# Side chains at the interface of a minibinder and a HicB antitoxin

The target was a HicB family antitoxin from Planctomycetota, possibly a single domain of it. In type II toxin-antitoxin systems, the antitoxin is a protein that neutralizes a partner toxin.

Target sequence: MLAEAGRIASTYSYVVEPSEEAGGYFGRTLELPYVMGDGRTQEACIDSVREATICAIATMLERGESPPEGATSPRSEQVNIRLTAMERLRIDLEARRAGFRSVSDYIRTAALRGTD

The starting design was a 94-residue minibinder: MSVLERIIYYAYRNLRYGVERYKVSPEIKRIFAEIASGDVLDSLDLLEELLEVVREEEAEAAAGEDEESQLQAEQLENIRQAVEMLISLVKKAQ

Co-folded model of the target and the binder:
Amino acid sequence: MLAEAGRIASTYSYVVEPSEEAGGYFGRTLELPYVMGDGRTQEACIDSVREATICAIATMLERGESPPEGATSPRSEQVNIRLTAMERLRIDLEARRAGFRSVSDYIRTAALRGTD
Amino acid sequence: MSVLERIIYYAYRNLRYGVERYKVSPEIKRIFAEIASGDVLDSLDLLEELLEVVREEEAEAAAGEDEESQLQAEQLENIRQAVEMLISLVKKAQ
């Protein structure tokens, strides 16, 4: 659990800001905004936030919950499909009607709808 | 300190930061102060009360149409998630 939580946390973004109240820096986790930390240096603050994030992710994994996908996670996988001309036209129209700028974004969203 | 106790410490710290940094109602502050004055492991009833108040205030803020109400709802959502995590961990420690 902790090793996997550490791998997931490595894909997360941490926001750090100066804080007079904290005596240095205050930080939070972009993907899990309720997870926070502080430190006298930026590095100490990031370490504090990261440790808290690992703990939160480990708890989610132990409960069978899916942690959020990290903002720095790459989209590394590709699937190629063939469509008839009518299928392509219909998908283009549905993407536009649904407000998507990209057919690829629409297809991904539609395929994942109802998962989990 | 055990692993579970360390995880509870961070979950409690997340809640404390939220209450200290966000504009929360006097009722939320009062309940949290009562939790903070004792042992969090003995505070399950107070945590459940806090969750109920936070959920109610979150729903009220989310119904607002202005930017301030929406920001409040986001902040209360964060507090709710911190309380829910802490409750689950305190129950596990029982």

The site combined a helical face of the target, running from Ser48 to Arg63, with neighboring strand and loop residues, including Phe26 and Pro33 through Asp38. The binder met it with helices 1 and 4. All structures and outcomes here are a structural model's predictions, plausible but never checked by experiment.

Each variant carried one substitution in the binder and was compared with the reference, meaning the best design up to that point.

## 1. Isoleucine 7 to leucine

The binder's Ile7, in helix 1, rested against the target's Cys55. I'd call the change to leucine a predicted winner for binding, and this variant became the reference.

Leucine kept that contact, while the binder's Val3 gained one with the target's Leu2, and its Arg6 with Cys55. Leucine suits helices better than β-branched isoleucine and may have let this end of the helix settle closer.

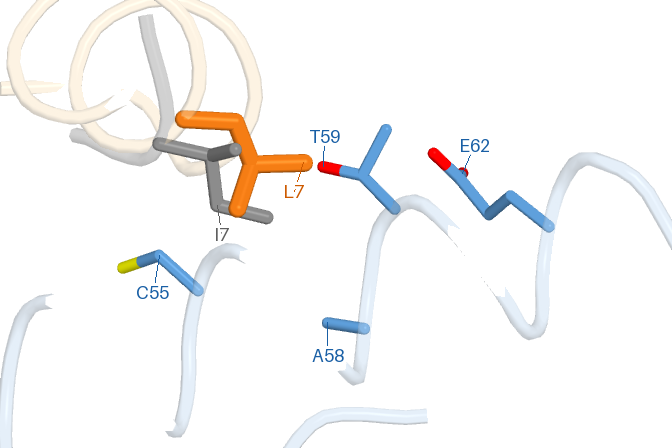
Isoleucine 7 to leucine, with the old side chain gray, the new one orange, and the target's Cys55, Ala58, Thr59 and Glu62 blue. Each close-up shows one of several predicted models, with close polar atoms joined by dashes; the text follows the consensus of the predictions, so the two can differ.

## 2. Tyrosine 10 to methionine

Tyr10, in binder helix 1, covered the target's Glu51, Ala52 and Cys55. The model suggested that methionine left affinity far lower than before, so tyrosine stayed.

Methionine missed Ala52. The newly gained Val3 and Arg6 contacts vanished, as did the binder's Arg13 hydrogen bond to the target's Met36 backbone, although its Asn14 gained one to the Tyr34 backbone. A flexible chain probably supported the helix less well than a broad ring.

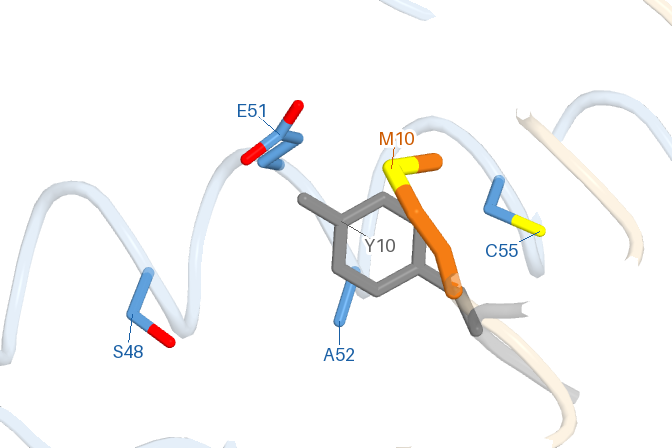
Tyrosine 10 to methionine, beside the target's Ser48, Glu51, Ala52 and Cys55.

## 3. Arginine 6 to lysine

Arg6, in binder helix 1, formed a salt bridge with the target's Glu51 and touched Cys55. I flagged lysine as probably indistinguishable from the reference in predicted binding, and arginine was kept.

Lysine preserved both interactions, suggesting that either long, positive side chain could serve here.

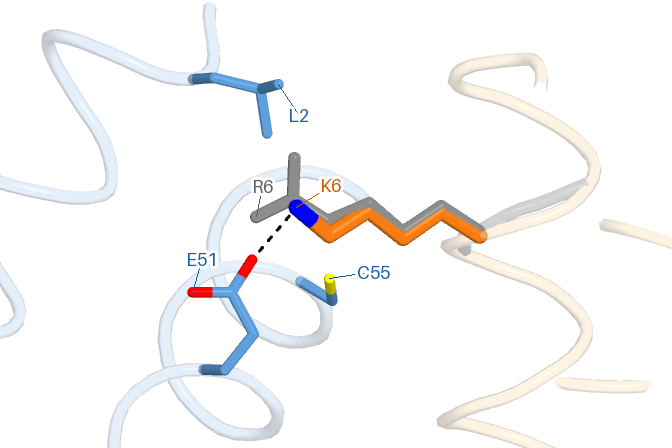
Arginine 6 to lysine, with the target's Leu2, Glu51 and Cys55.

## 4. Asparagine 14 to isoleucine

Asn14, in binder helix 1, lay against the target's Tyr34 and Val35 and hydrogen-bonded to the Met36 backbone. I'd call isoleucine a heavy loser for predicted binding, and it was dropped.

The model could not place this variant reliably on the target. Isoleucine has no side-chain hydrogen-bonding group, so it may have left a polar piece of target backbone without a partner.

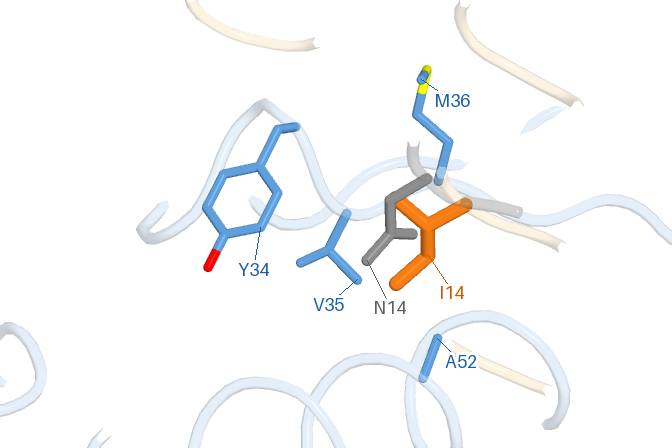
Asparagine 14 to isoleucine, near the target's Tyr34, Val35 and Met36.

## 5. Glutamate 67 to arginine

Glu67, in binder helix 4, had no consistent contact with the target. The model suggested that arginine left affinity about where it was, and the reference stood.

Arginine found no lasting partner either, which probably explains why even a charge reversal mattered so little.

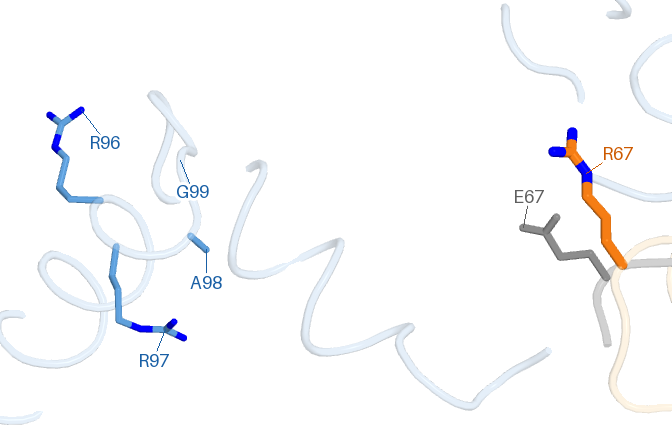
Glutamate 67 to arginine, with the target's Arg96, Arg97, Ala98 and Gly99.

## 6. Tyrosine 10 to arginine

This substitution again replaced the binder's ring over the target's Glu51, Ala52 and Cys55. I flagged arginine as probably far looser than the reference in predicted binding, and Tyr10 remained.

Arg10 touched Ala52 and hydrogen-bonded to Ser48 and the Met36 backbone. The binder's Arg13 gained a salt bridge with Asp38, and its Asn14 a bond to the Tyr34 backbone, but Val3 and Arg6 lost their contacts. New polar interactions apparently could not replace the ring's packing.

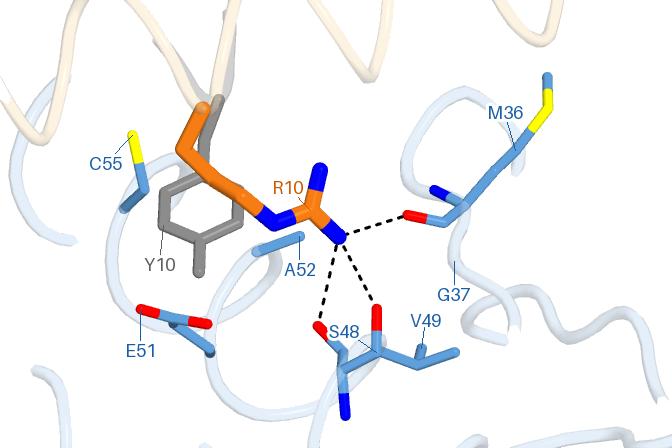
Tyrosine 10 to arginine, among the target's Met36, Ser48, Glu51, Ala52 and Cys55.

## 7. Glycine 18 to lysine

Gly18, in binder helix 1, only grazed the target's Met36. I'd call lysine a major loser for predicted binding, so glycine was retained.

No dependable bound arrangement emerged. Glycine may have mattered for the room it left, which a long side chain would have crowded.

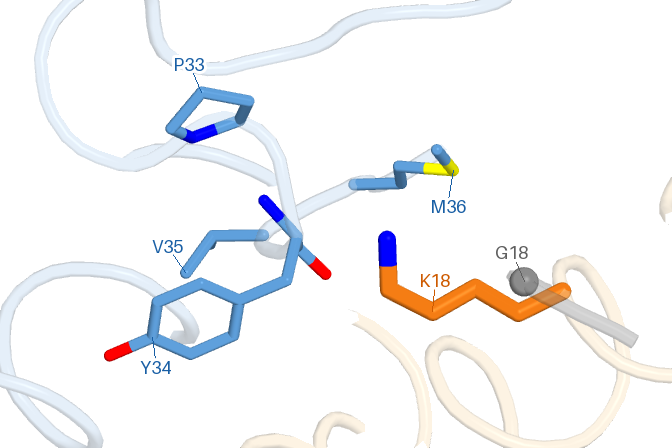
Glycine 18 to lysine, facing the target's Pro33, Tyr34, Val35 and Met36.

## 8. Glutamate 84 to leucine

Glu84, in binder helix 4, brushed the target's Arg63. The model suggested that leucine left affinity essentially unchanged, and it was not adopted.

Leucine made no regular contact with the target. Despite their opposite charges, the original pair had probably contributed little.

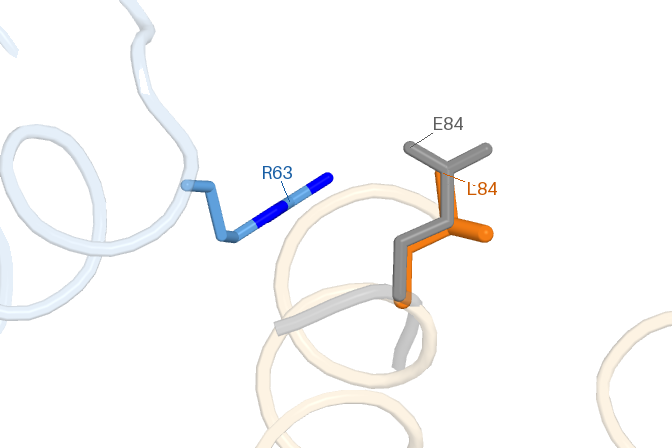
Glutamate 84 to leucine, with the target's Arg63.

## 9. Lysine 92 to asparagine

Lys92, near the end of binder helix 4, formed a salt bridge with the target's Glu62. I flagged asparagine as probably level with the reference in predicted binding, and lysine stayed.

The shorter, neutral side chain hardly reached Glu62. Salt bridges at the edge of an interface compete with water, which may explain why this one was dispensable.

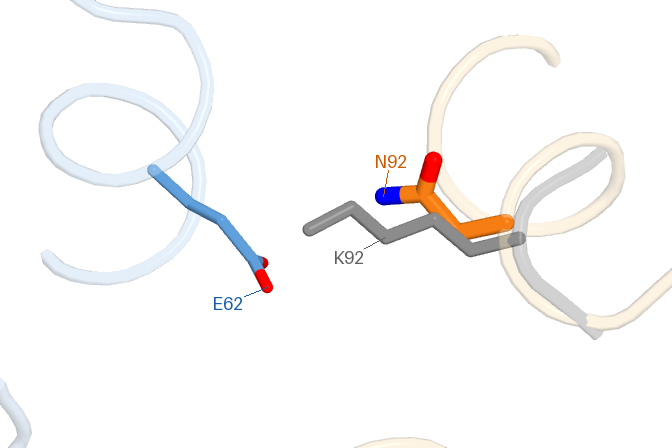
Lysine 92 to asparagine, opposite the target's Glu62.

## 10. Methionine 85 to histidine

Met85, in binder helix 4, nestled against the target's Tyr34, Ala56 and Thr59. I'd call histidine a severe loser for predicted binding, and it was discarded.

Histidine touched the same residues, although the binder's Arg6 lost contact with Cys55. The contacts did little to explain so large a drop; perhaps the rigid ring fitted poorly.

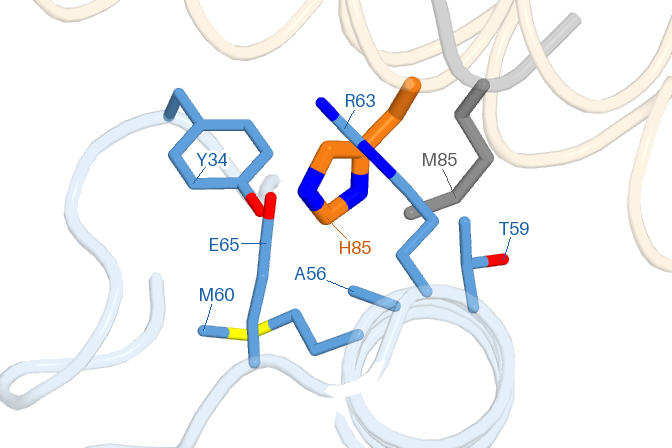
Methionine 85 to histidine, with the target's Tyr34, Ala56, Thr59 and Arg63.

## 11. Arginine 13 to glutamine

Arg13, in binder helix 1, hydrogen-bonded to the target's Ser48 and to the backbones of Met36 and Ser48. The model suggested that glutamine left affinity much lower than before, so arginine was kept.

Glutamine made no stable contact. The missing hydrogen bonds were an obvious suspect, but one substitution could not separate the cost of removing arginine from that of introducing glutamine.

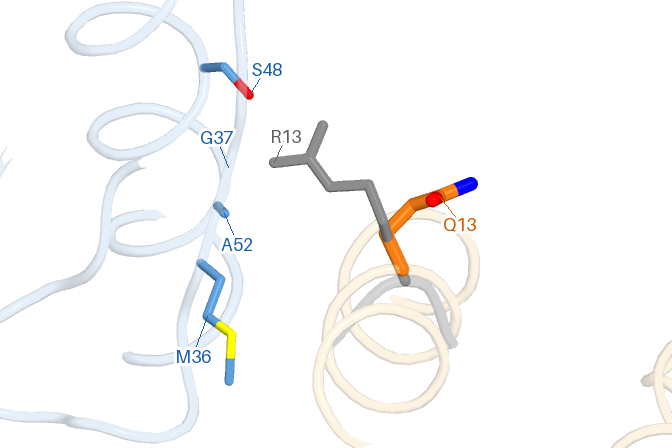
Arginine 13 to glutamine, near the target's Met36, Gly37, Ser48 and Ala52.

## 12. Methionine 85 to tyrosine

This substitution replaced the binder's methionine where it met the target's Tyr34, Ala56 and Thr59. I flagged tyrosine as probably much looser than the reference in predicted binding, and it went no further.

The model settled on no trustworthy placement. Taken with histidine, this suggested that the space accommodated rings badly.

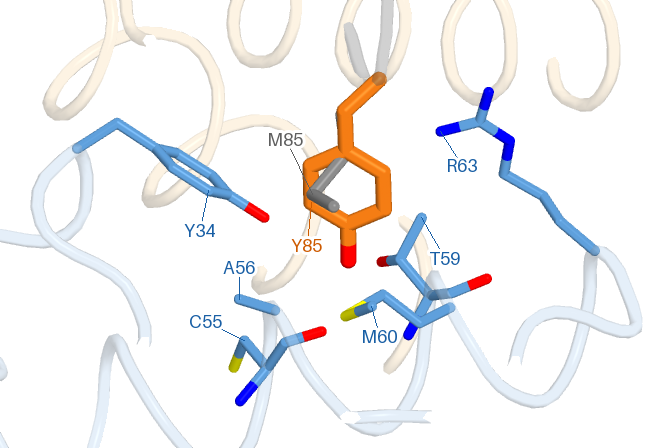
Methionine 85 to tyrosine, overlaid on the earlier design's pose, with the target's Tyr34, Ala56, Thr59 and Arg63.

## 13. Arginine 13 to lysine

Here lysine replaced the binder's hydrogen-bond donor to the target's Met36 and Ser48. I'd call it a loser by a wide margin for predicted binding, and Arg13 remained.

Lysine made only glancing contact with Ser48. Positive charge alone was apparently insufficient, in contrast to position 6.

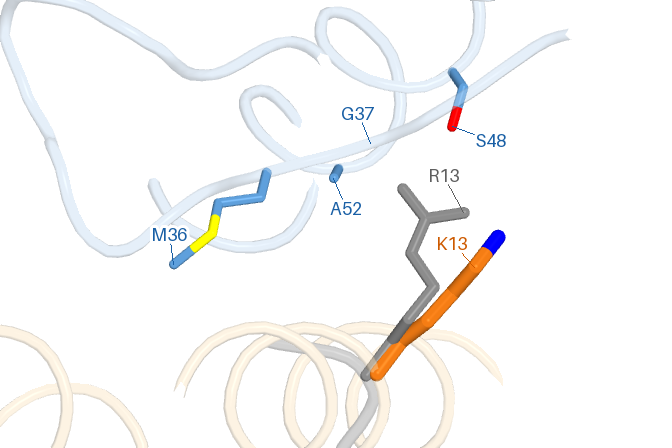
Arginine 13 to lysine, beside the target's Met36, Gly37, Ser48 and Ala52.

## 14. Serine 88 to phenylalanine

Ser88, in binder helix 4, touched the target's Arg63. The model suggested that phenylalanine left affinity higher than before, and this variant, which also carried Leu7, became the reference.

The ring spread across Thr59, Glu62 and Arg63, while the binder's Met85 gained contact with the target's Met60. Even polar side chains have nonpolar stretches, and covering these probably helped.

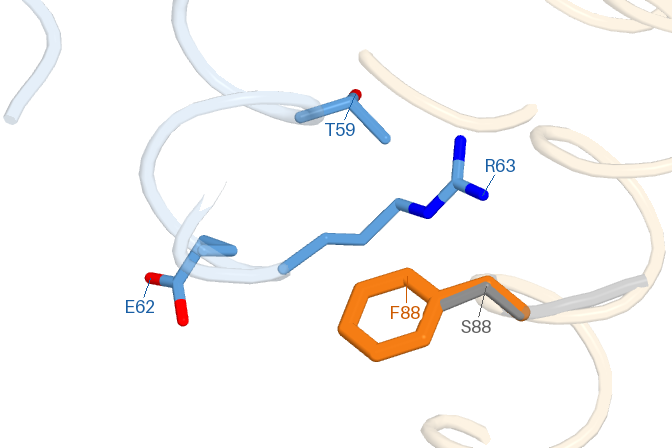
Serine 88 to phenylalanine, with the target's Thr59, Glu62 and Arg63.

## 15. Methionine 85 to aspartate

The binder's Met85 now contacted the target's Tyr34, Ala56, Thr59 and Met60. I flagged aspartate as probably tighter than the reference in predicted binding, and it was carried forward with Leu7 and Phe88.

Aspartate gave up Ala56 and Met60 but still touched Tyr34 and Thr59, adding a hydrogen bond to Tyr34 and a salt bridge with Arg63. Unlike the rings, this compact acid apparently suited both the space and its polar neighbors. It was tested only alongside Phe88.

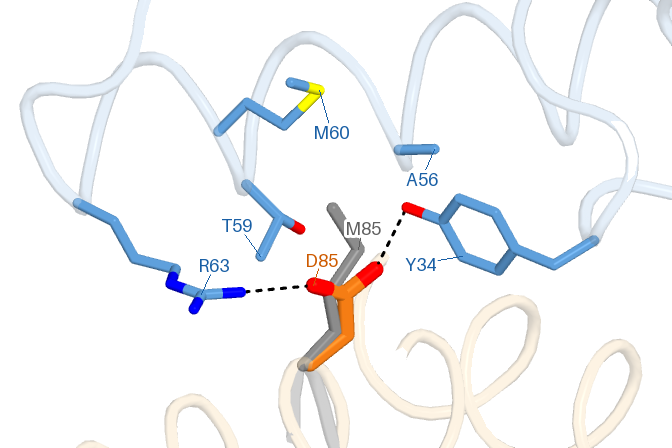
Methionine 85 to aspartate, among the target's Tyr34, Ala56, Thr59, Met60 and Arg63.

## 16. Leucine 89 to valine

Leu89, in binder helix 4, leaned on the target's Thr59. I'd call valine neutral for predicted binding, and leucine stayed.

Valine still reached Thr59, though the binder's Arg6 lost its Cys55 contact. A smaller nonpolar side chain seemed sufficient.

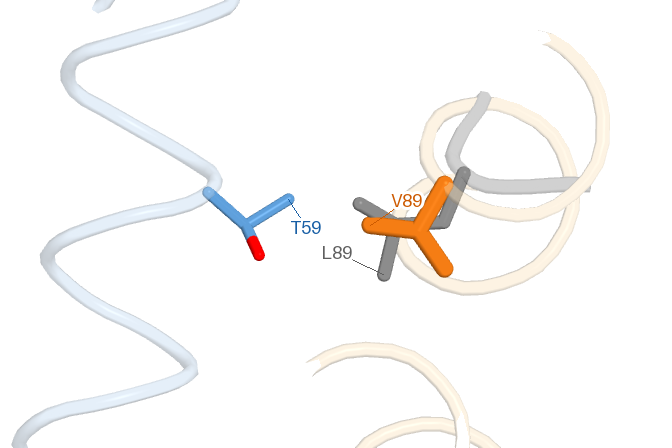
Leucine 89 to valine, next to the target's Thr59.

## 17. Arginine 13 to glycine

The binder's Arg13 still hydrogen-bonded to the target's Met36 and Ser48. The model suggested that glycine left affinity roughly where it was, and the reference stood.

Glycine held no persistent contact, so lost hydrogen bonds alone could not explain the glutamine and lysine results. Those side chains may have been costly to accommodate without partners, or Phe88 and Asp85, added since, may have made Arg13 less necessary. The contacts did not settle this.

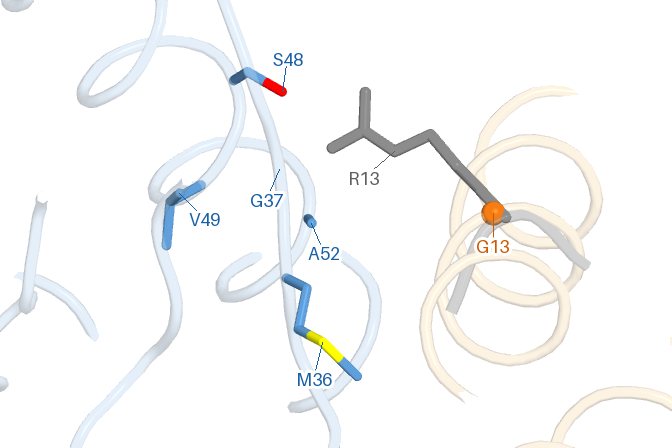
Arginine 13 to glycine, with the target's Met36, Gly37, Ser48, Val49 and Ala52.

## The resulting design

The best design combined isoleucine 7 to leucine, serine 88 to phenylalanine and methionine 85 to aspartate. It was predicted to bind far better than the start, with a confidently modelled interface.

Final sequence: MSVLERLIYYAYRNLRYGVERYKVSPEIKRIFAEIASGDVLDSLDLLEELLEVVREEEAEAAAGEDEESQLQAEQLENIRQAVEDLIFLVKKAQ

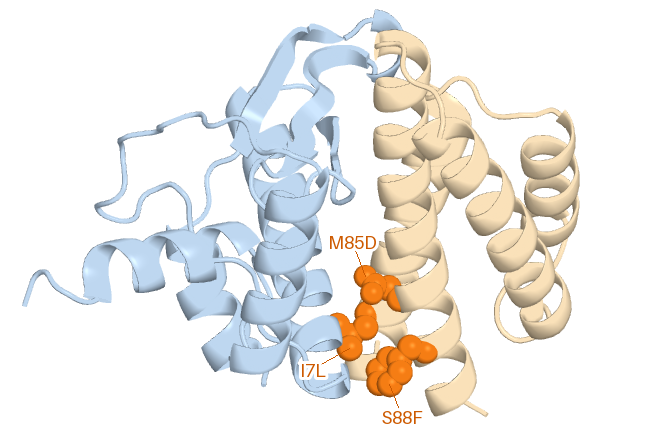
The final complex, with the target pale blue, the binder pale orange and the side chains that differ from the start as orange spheres.

## What this target wants from a binder

On binder helix 1, the predictions favored leucine at 7 against the target's Cys55, tyrosine at 10 over Glu51, Ala52 and Cys55, asparagine at 14 bonding to the Met36 backbone, and glycine at 18. Arginine at 13 was the best-supported choice, although glycine matched it in the final background. The binder's Tyr17 and Arg21 also engaged the target's strands but were never varied.

On helix 4, they favored a compact acid at 85, paired with the target's Tyr34 and Arg63, and an aromatic ring at 88 across Thr59, Glu62 and Arg63. Binder positions 6, 67, 84, 89 and 92 tolerated the substitutions tried.

The predictions argued against methionine or arginine at 10, glutamine or lysine at 13, isoleucine at 14, lysine at 18 and rings at 85.